An exposed edge of a β-sheet poses two chemical problems for a binder. Its backbone needs hydrogen-bond partners in the proper register, and the nonpolar side chains beside it need a surface of matching shape. The site on this FBD domain-containing protein from Lotus japonicus presented such a strand next to a helix, and a 63-residue minibinder was modelled against both. All structures and binding outcomes described here were computed, and none was measured.

Target sequence: MHYVQFINPQFLMNLLYGCPVLEDLEILHVYFDDSDLGSNDTSFNDSPFEGQVKSLSNLVRAKVFFHLAFHIPVKAFSNAQFLHLNKCDAGIPVFPNLTYLEISFKRHSLKWNLVLDMLNHCPKLQTVVFDIRLDDDEVWPDPGFIPKCFSTHLRKCFIKGYAGVDCQMRFARYVLQNATLLRSLIICSRYSQNHQRKLEMITELASYPRSSAVCELLFK

Starting binder sequence: GKKKLYKVTYTAPGLRTVIWEADADDPEDDKKTKKLHEDLVKAFEKIAKENNGTVTIEVIYEN

Backbone model:
């Protein structure tokens, strides 16, 4: 396990590239003290020094949490079978080997269009876990697509911190309607929700039709 | 210490299964959880009657 804090983007990438046999990565609390790059220009796109973000060839598992001001260089982790992020950014590559995706969202960090785009780039995804924070006033997009993994691989979907707001209900319904191999949808509601709200959320979700005949709906 | 787990399982023809589980860590939390459990049992029994389903009710004590 390796923790990296307060390094510039290039230093981080050089460190990772120096570990070609790296299979398991954990980087938490990533913050770049780099006023020269500016917050809006801190993406890991093709660098002005002509380098580009390369995939870590032996990577199997990654847990990568960045400060919200900084773009995660997700292409570096594209070979992972297990990925745990704290946000979903634009410019998502294909993750051809990913079977487990977890995103632990911070407040105001969830963008449903980016989440759906991420799922659409994970063709072998079997388990997805979304840990959602309370301040979720994001509007549900009307996606014109269904991620391929919904019909081929997806078996488990976890929604932690479920509060039953409209966009969350629409996502849960979208998963139930379209994930034809789903074994379980697991809903963990906020323990601080009042009694009546919890009762309403559970009974409403239980009433939604399911495209998978074997899907169990589990509330924790 | 021992923990108490409340569980309601609703099953209908065609394998439409719903499982609710909750534990209680202290007496005030237990009181709220027990009330929700009782109300969920009533709601699922109504749904089960309408859909030829079954409801399984469990209280499990863990060591």
């Amino acid at each position: 396990m390796h923790y990296v804090q307060f390094i510039n983007p290039q230093f981080l990438m050089n460190l990772l590239y120096g570990c070609p046999v790296l299979e398991d990565l954990e980087i938490l609390h990533v913050y770049f003290d780099d006023s020269d790059l500016g917050s809006n220009d801190t993406s890991f796109n093709d660098s002005p020094f002509e380098g580009q973000v390369k995939s870590l060839s032996n990577l199997v598992r990654a847990k990568v949490f960045f400060h919200l001001a900084f773009h995660i260089p997700v292409k570096a982790f594209s070979n992972a079978q297990f990925l745990h992020l704290n946000k979903c950014d634009a410019g998502i590559p294909v993750f051809p080997n990913l079977t487990y995706l977890e995103i632990s969202f911070k407040r105001h960090s969830l963008k449903w269009n980016l989440v759906l785009d991420m799922l659409n780039h994970c063709p072998k995804l079997q388990t997805v876990v979304f840990d959602i924070r309370l301040d979720d006033d994001e509007v549900w997009p009307d996606p014109g697509f269904i991620p391929k993994c919904f019909s081929t691989h997806l078996r488990k979907c976890f929604i932690k911190g479920y509060a039953g707001v409209d966009c969350q209900m629409r996502f849960a319904r979208y998963v139930l309607q379209n994930a034809t191999l789903l074994r379980s949808l697991i809903i963990c509601s906020r323990y601080s929700q009042n009694h009546q709200r919890k009762l309403e959320m559970i009974t409403e979700l239980a009433s939604y039709p399911r495209s998978s005949a074997v899907c169990e709906l589990l509330f924790k | 210490g021992k923990k108490k787990l409340y569980k309601v399982t609703y099953t209908a023809p065609g394998l439409r299964t719903v499982i609710w589980e909750a534990d209680a860590d202290d007496p005030e939390d237990d009181k709220k959880t027990k009330k929700l459990h009782e109300d969920l049992v009533k709601a699922f029994e109504k749904i089960a009657k309408e859909n030829n389903g079954t409801v399984t009710i469990e209280v499990i004590y863990e060591n």

At the start, the binder's second strand paired with target L217 and F219, while its helix lay against the target helix spanning H195 to A206. A script chose the substitutions, all in the binder. Each variant was made from, and compared with, the best design so far, called the incumbent.

## Variant 1: position 19

The substitution I19->N replaced an isoleucine that rested on target L218 and formed backbone hydrogen bonds with L217 and F219. The variant underperformed the starting design in silico and had no reliable pose. Asparagine is polar and a poor strand former, so both packing and pairing probably suffered.

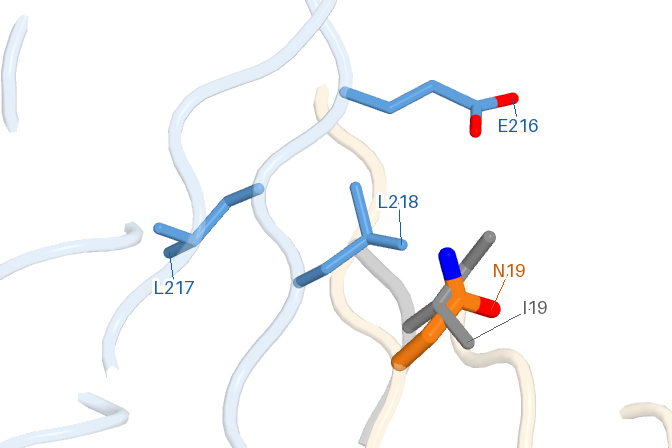
I19->N is shown beside target E216, L217 and L218, with the old side chain gray, the new one orange and target residues blue. Only one of the repeated predictions is pictured each time, with dashes for its possible hydrogen bonds; some don't hold up in repeat predictions, and the text doesn't count them.

## Variant 2: positions 19, 20, 32 and 39

I19->Y, W20->L, K32->E and D39->N came together. Binder I19 had touched target L218, and W20 had covered target I202 and F219. Target H195 had been grazed by binder K32 and hydrogen-bonded by D39. This variant far outperformed the start in silico and became the incumbent.

Y19 preserved the pairing and packing while adding contact and a hydrogen bond with target E216. L20 touched only target F219, E32 formed a salt bridge with target K198, and N39 kept the bond to H195 while meeting target L199. Binder Y10 and R16 also gained hydrogen bonds to the target backbone. The added polar contacts may have helped, but no substitution could be credited alone.

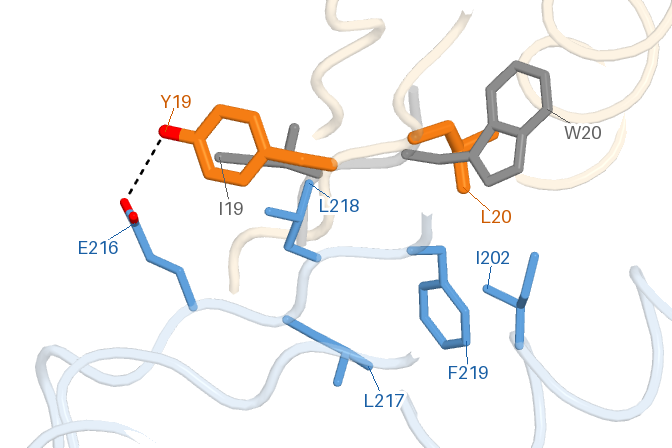
I19->Y and W20->L appear with target I202 and E216 to F219.

## Variant 3: position 10

Y10->R removed a first-strand tyrosine that hydrogen-bonded to the backbone of target A206. In silico the variant outperformed the incumbent, and R10 was carried forward. The arginine scarcely reached A206, and binder R16 lost its bond to target S207, so the contacts did not explain the gain.

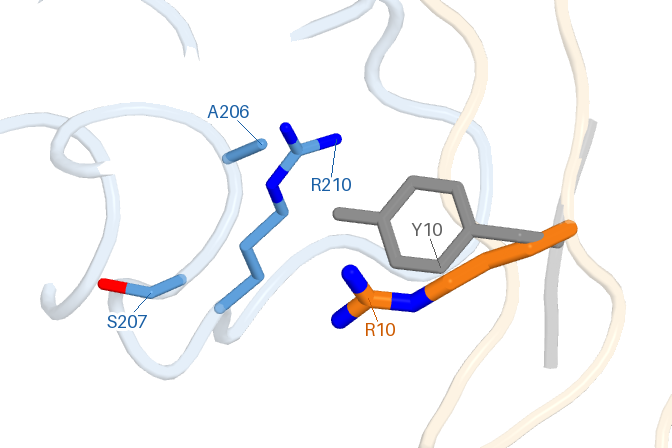
Y10->R is shown near target A206, S207 and R210.

## Variant 4: position 16

R16->Y replaced an arginine that hydrogen-bonded to the backbone of target A206 and Y208 and lay against the like-charged R210. The result underperformed by a wide margin in silico. Tyrosine packed against target A206, P209 and R210 without those bonds, and binder N39 lost its bond to target H195. Arginine's hydrogen bonding apparently outweighed any charge repulsion.

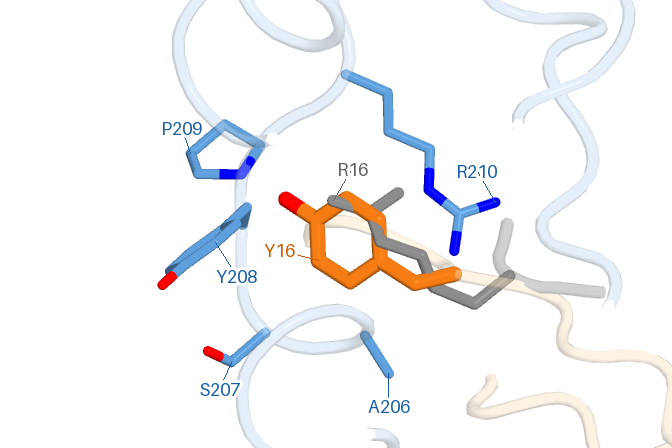
R16->Y appears beside target A206 to R210.

## Variant 5: positions 15, 18 and 39

L15->V, V18->G and N39->Y were combined. Loop residue L15 had grazed target R210 and A213, V18 had touched target L217, and N39 had engaged target H195 and L199. The variant underperformed heavily in silico, with no dependable placement. Glycine may have loosened the strand, or tyrosine crowded the helices.

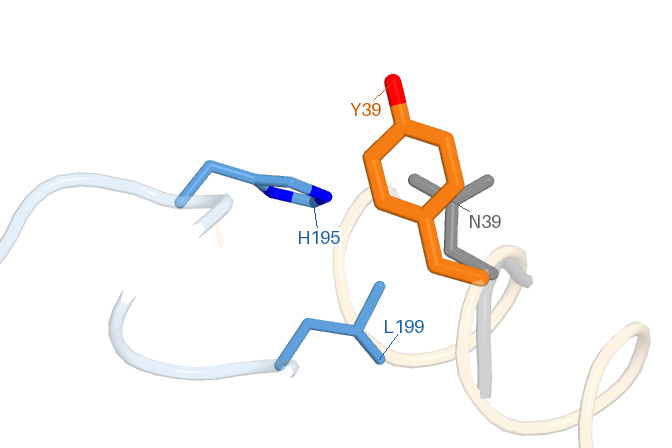
N39->Y is laid onto the earlier design's pose beside target H195 and L199.

## Variant 6: positions 10, 21 and 32

R10->K and E32->D altered residues in marginal contact with target A206 and H195, respectively. E21->A shortened one that paired with target F219 and leaned on K220. Together they greatly underperformed in silico, leaving the pose uncertain. Alanine can still form backbone bonds, but it may have weakened the strand's end; the separate effects were unresolved.

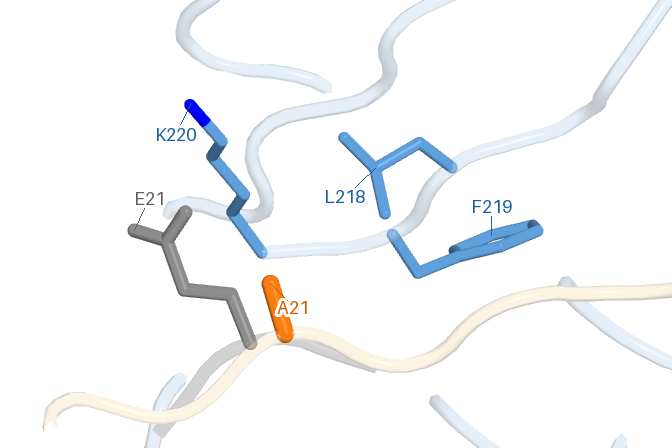
E21->A is shown with target L218, F219 and K220.

## Variant 7: positions 15, 18, 32 and 40

L15->I and E32->D changed peripheral residues, while V18->E and L40->K changed side chains resting on target L217 and on target L199 and I202, respectively. In silico this set underperformed severely, and no trustworthy pose emerged. Placing charges against nonpolar surface was a likely cause, since charged groups give up water reluctantly.

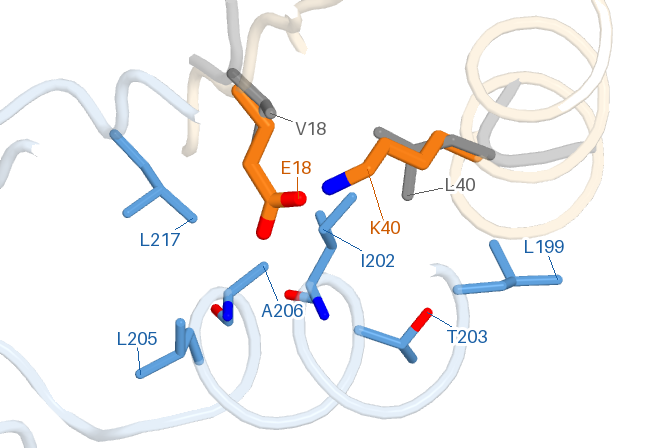
V18->E and L40->K are laid onto the earlier design's pose near target L199, I202 and L217.

## Variant 8: position 20

L20->F exchanged the leucine touching target F219 for an aromatic residue. The variant strongly underperformed in silico and could not be placed reliably. The rigid ring may have fitted poorly, although size alone was no explanation, because the starting design had accommodated tryptophan here.

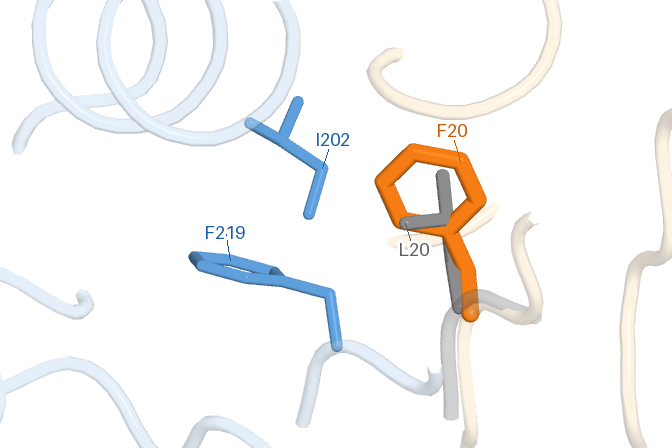
L20->F appears with target I202 and F219.

## Variant 9: positions 17, 21, 36 and 39

T17->K and E21->D changed residues paired with target L217 and F219. In the helix, L36->N replaced a leucine nestled among target H195, K198, L199 and I202, and N39->F replaced the hydrogen-bond partner of H195. The combination underperformed sharply in silico and lacked a credible pose. Lost leucine packing was one plausible cause among several.

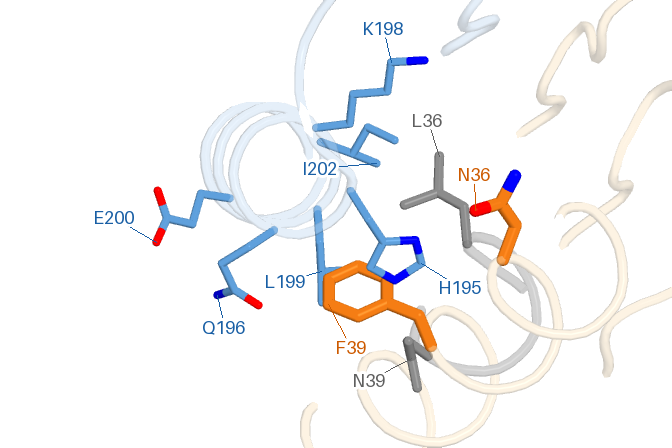
L36->N and N39->F are laid onto the earlier design's pose near target H195, K198, L199 and I202.

## Variant 10: positions 19, 24, 39 and 54

Y19->T and N39->D accompanied A24->L and T54->K, at loop positions without steady target contact. Y19 had engaged target E216 and L218, and N39 target H195 and L199. The variant underperformed in silico. T19 retained the pairing and L218 but lost E216, whereas D39 kept the asparagine's contacts. Losing the tyrosine probably mattered, despite a new salt bridge from binder K7 to target E216.

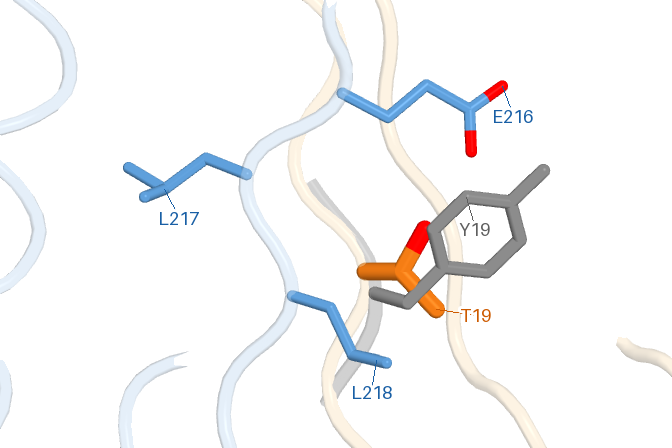
Y19->T is shown beside target E216, L217 and L218.

## Variant 11: position 40

L40->F enlarged a helix residue seated on target L199 and I202. In silico, the incumbent far outperformed it. Phenylalanine kept those neighbors and also reached target T203 and A206, so wider contact did not mean a better fit. The ring may have strained the packing between the helices.

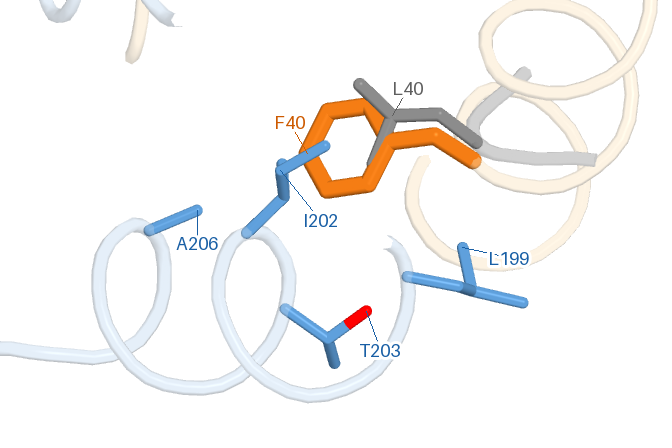
L40->F appears among target L199, I202, T203 and A206.

## Variant 12: positions 15, 39 and 50

L15->P, N39->D and E50->K were made together. L15 had skimmed target R210 and A213, N39 had engaged target H195 and L199, and helix residue E50 had no lasting contact. The variant outperformed the incumbent in silico and replaced it.

P15 only brushed target A213, D39 kept the same partners, and K50 gained none, so the contacts offered no explanation. Proline may have stiffened the loop before the pairing strand. N39->D had also appeared in variant 10, and its own effect remained unknown.

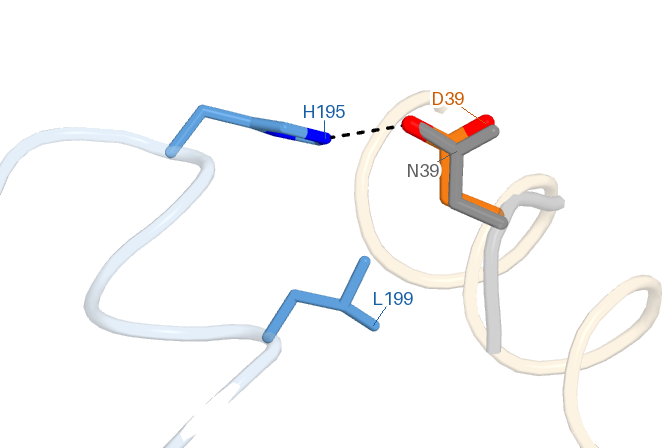
N39->D is shown with target H195 and L199.

## Variant 13: positions 16, 20 and 44

R16->K, L20->Y and F44->S altered, respectively, the hydrogen-bond donor to target A206 and Y208, the leucine on target F219, and a helix residue covering target A206. The variant underperformed markedly in silico, with no convincing pose. Lysine lacks arginine's branched donor group, tyrosine resembles the ring tried in variant 8, and serine offers little nonpolar surface, so any could have contributed.

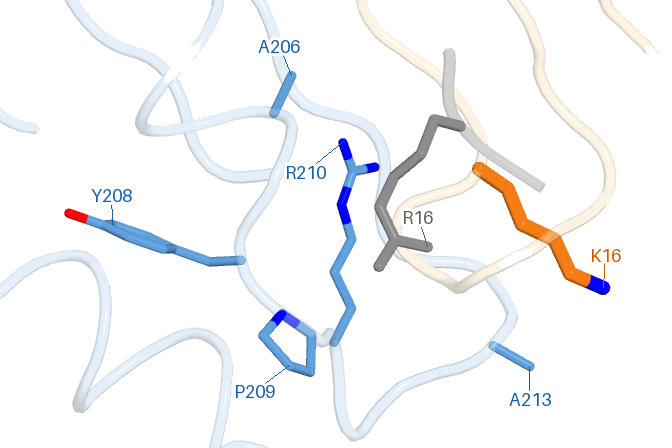
R16->K appears near target A206, Y208 and R210.

## Variant 14: positions 10, 17 and 18

R10->I, T17->K and V18->F changed the binder's sheet. R10 had grazed target A206, T17 had touched target E216 and paired with L217, and V18 had met target L217 and F219. In silico the variant underperformed greatly.

I10 made no steady contact. K17 gained a salt bridge to target E216 and a backbone bond to R210 but lost the L217 pairing, while F18 additionally reached target I202 and A206. The new contacts may have come at the expense of strand geometry.

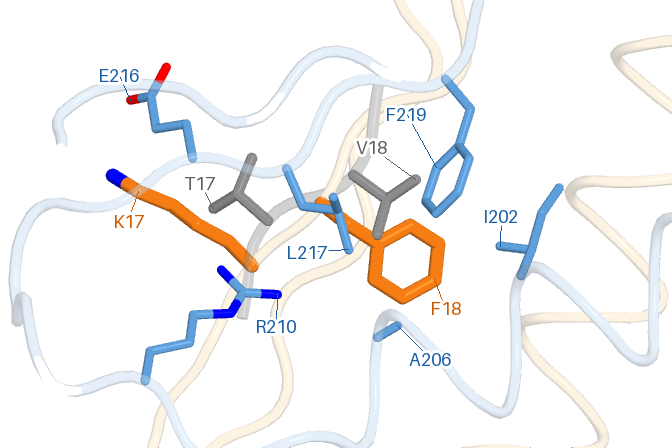
V18->F and T17->K are shown with target I202, A206, R210, E216, L217 and F219.

## Variant 15: positions 19, 51 and 57

Y19->I replaced the ring lying across target E216 and L218, while N51->H and I57->Q fell outside the interface. This variant underperformed in silico. I19 kept the same partners and binder K7 gained a salt bridge to target E216, leaving the decline unexplained by contacts. Tyrosine may have covered the strand better, or the other substitutions may have disturbed the fold.

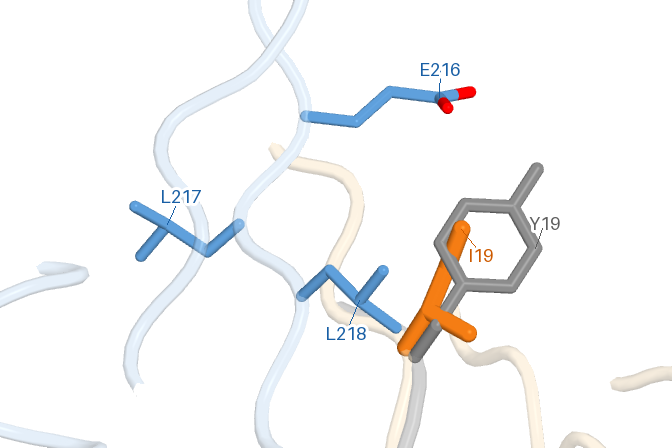
Y19->I appears beside target E216, L217 and L218.

## Variant 16: tyrosine at position 36

L36->Y replaced the leucine contacting target H195, K198, L199 and I202. It underperformed by a large margin in silico. Tyrosine retained only H195 and K198, and binder L40 lost target L199. The larger side chain apparently could not settle into the leucine's nonpolar niche.

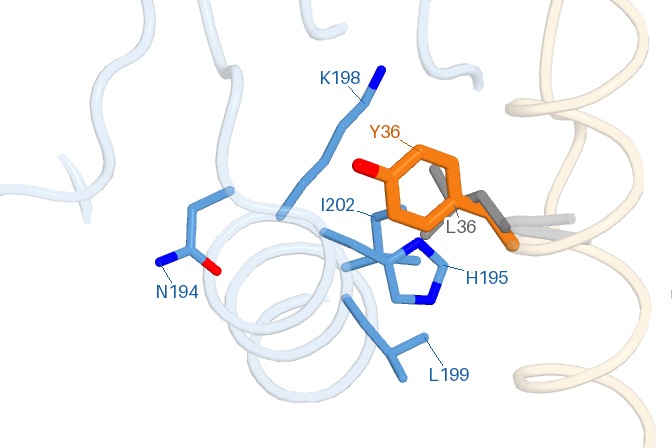
L36->Y is shown with target H195, K198, L199 and I202.

## Variant 17: proline at position 36

L36->P changed the same leucine facing the target helix. The variant underperformed severely in silico and yielded no reliable pose. Proline lacks the backbone amide hydrogen used in helical bonding, so it probably distorted the binder helix besides removing packing surface.

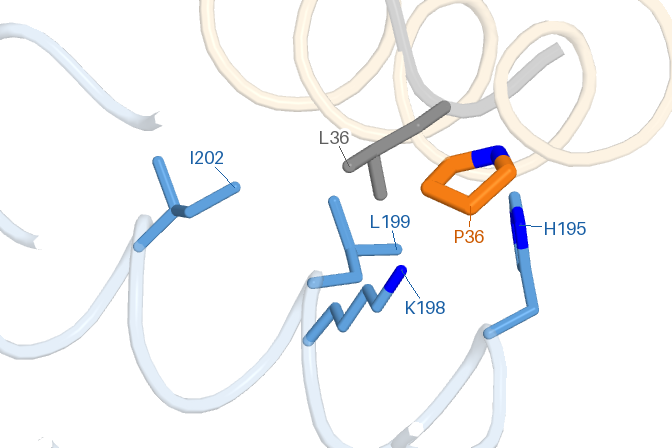
L36->P is laid onto the earlier design's pose beside target H195, K198, L199 and I202.

## Variant 18: positions 24, 45, 52 and 56

A24->E and N52->G in loops, E45->K in the helix and T56->S in the third strand all replaced residues without steady target contact. The variant roughly matched the incumbent in silico and was not retained. The new residues also stayed clear of the target, which likely explained the tolerance.

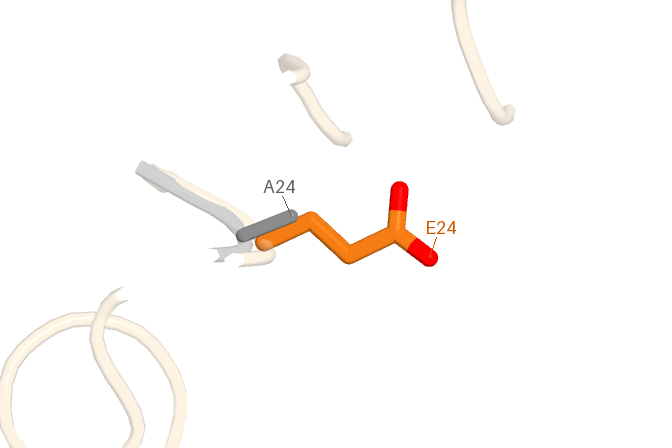
A24->E is shown with no target residue close enough to be drawn.

## What the predictions favored

Variant 12 was the best design and far outperformed the start in silico. It carried Y10->R, L15->P, I19->Y, W20->L, K32->E and E50->K, with position 39 returned to aspartate, and its interface was predicted with confidence.

Final binder sequence: GKKKLYKVTRTAPGPRTVYLEADADDPEDDKETKKLHEDLVKAFEKIAKKNNGTVTIEVIYEN

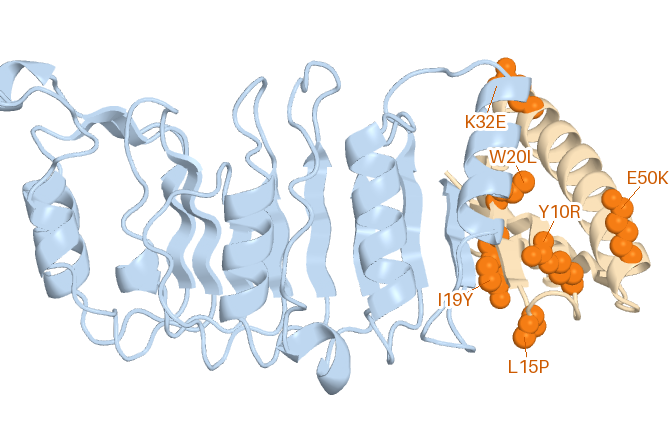
The final complex shows the target in pale blue, the binder in pale orange and side chains that differ from the start as orange spheres.

The predictions favored a binder strand, positions 17 to 21, paired with target L217 and F219. Its preferred side chains were compact nonpolar ones at 18 and 20 and tyrosine at 19, flanked by T17 and E21, with arginine at 16 hydrogen-bonding to the target backbone. In the binder helix, they favored leucines at 36 and 40 against target L199 and I202, supported by aspartate or asparagine at 39 for target H195 and by F44 over target A206. Arginine at binder position 10 was preferred to tyrosine for no evident reason.

Single substitutions argued against asparagine at binder position 19, proline at 36, tyrosine at 16 or 36, and phenylalanine at 20 or 40. Combined variants suggested, less directly, avoiding glycine in the pairing strand and charges on the nonpolar face. Overall, the models favored intact backbone pairing and closely fitting side chains over added bulk.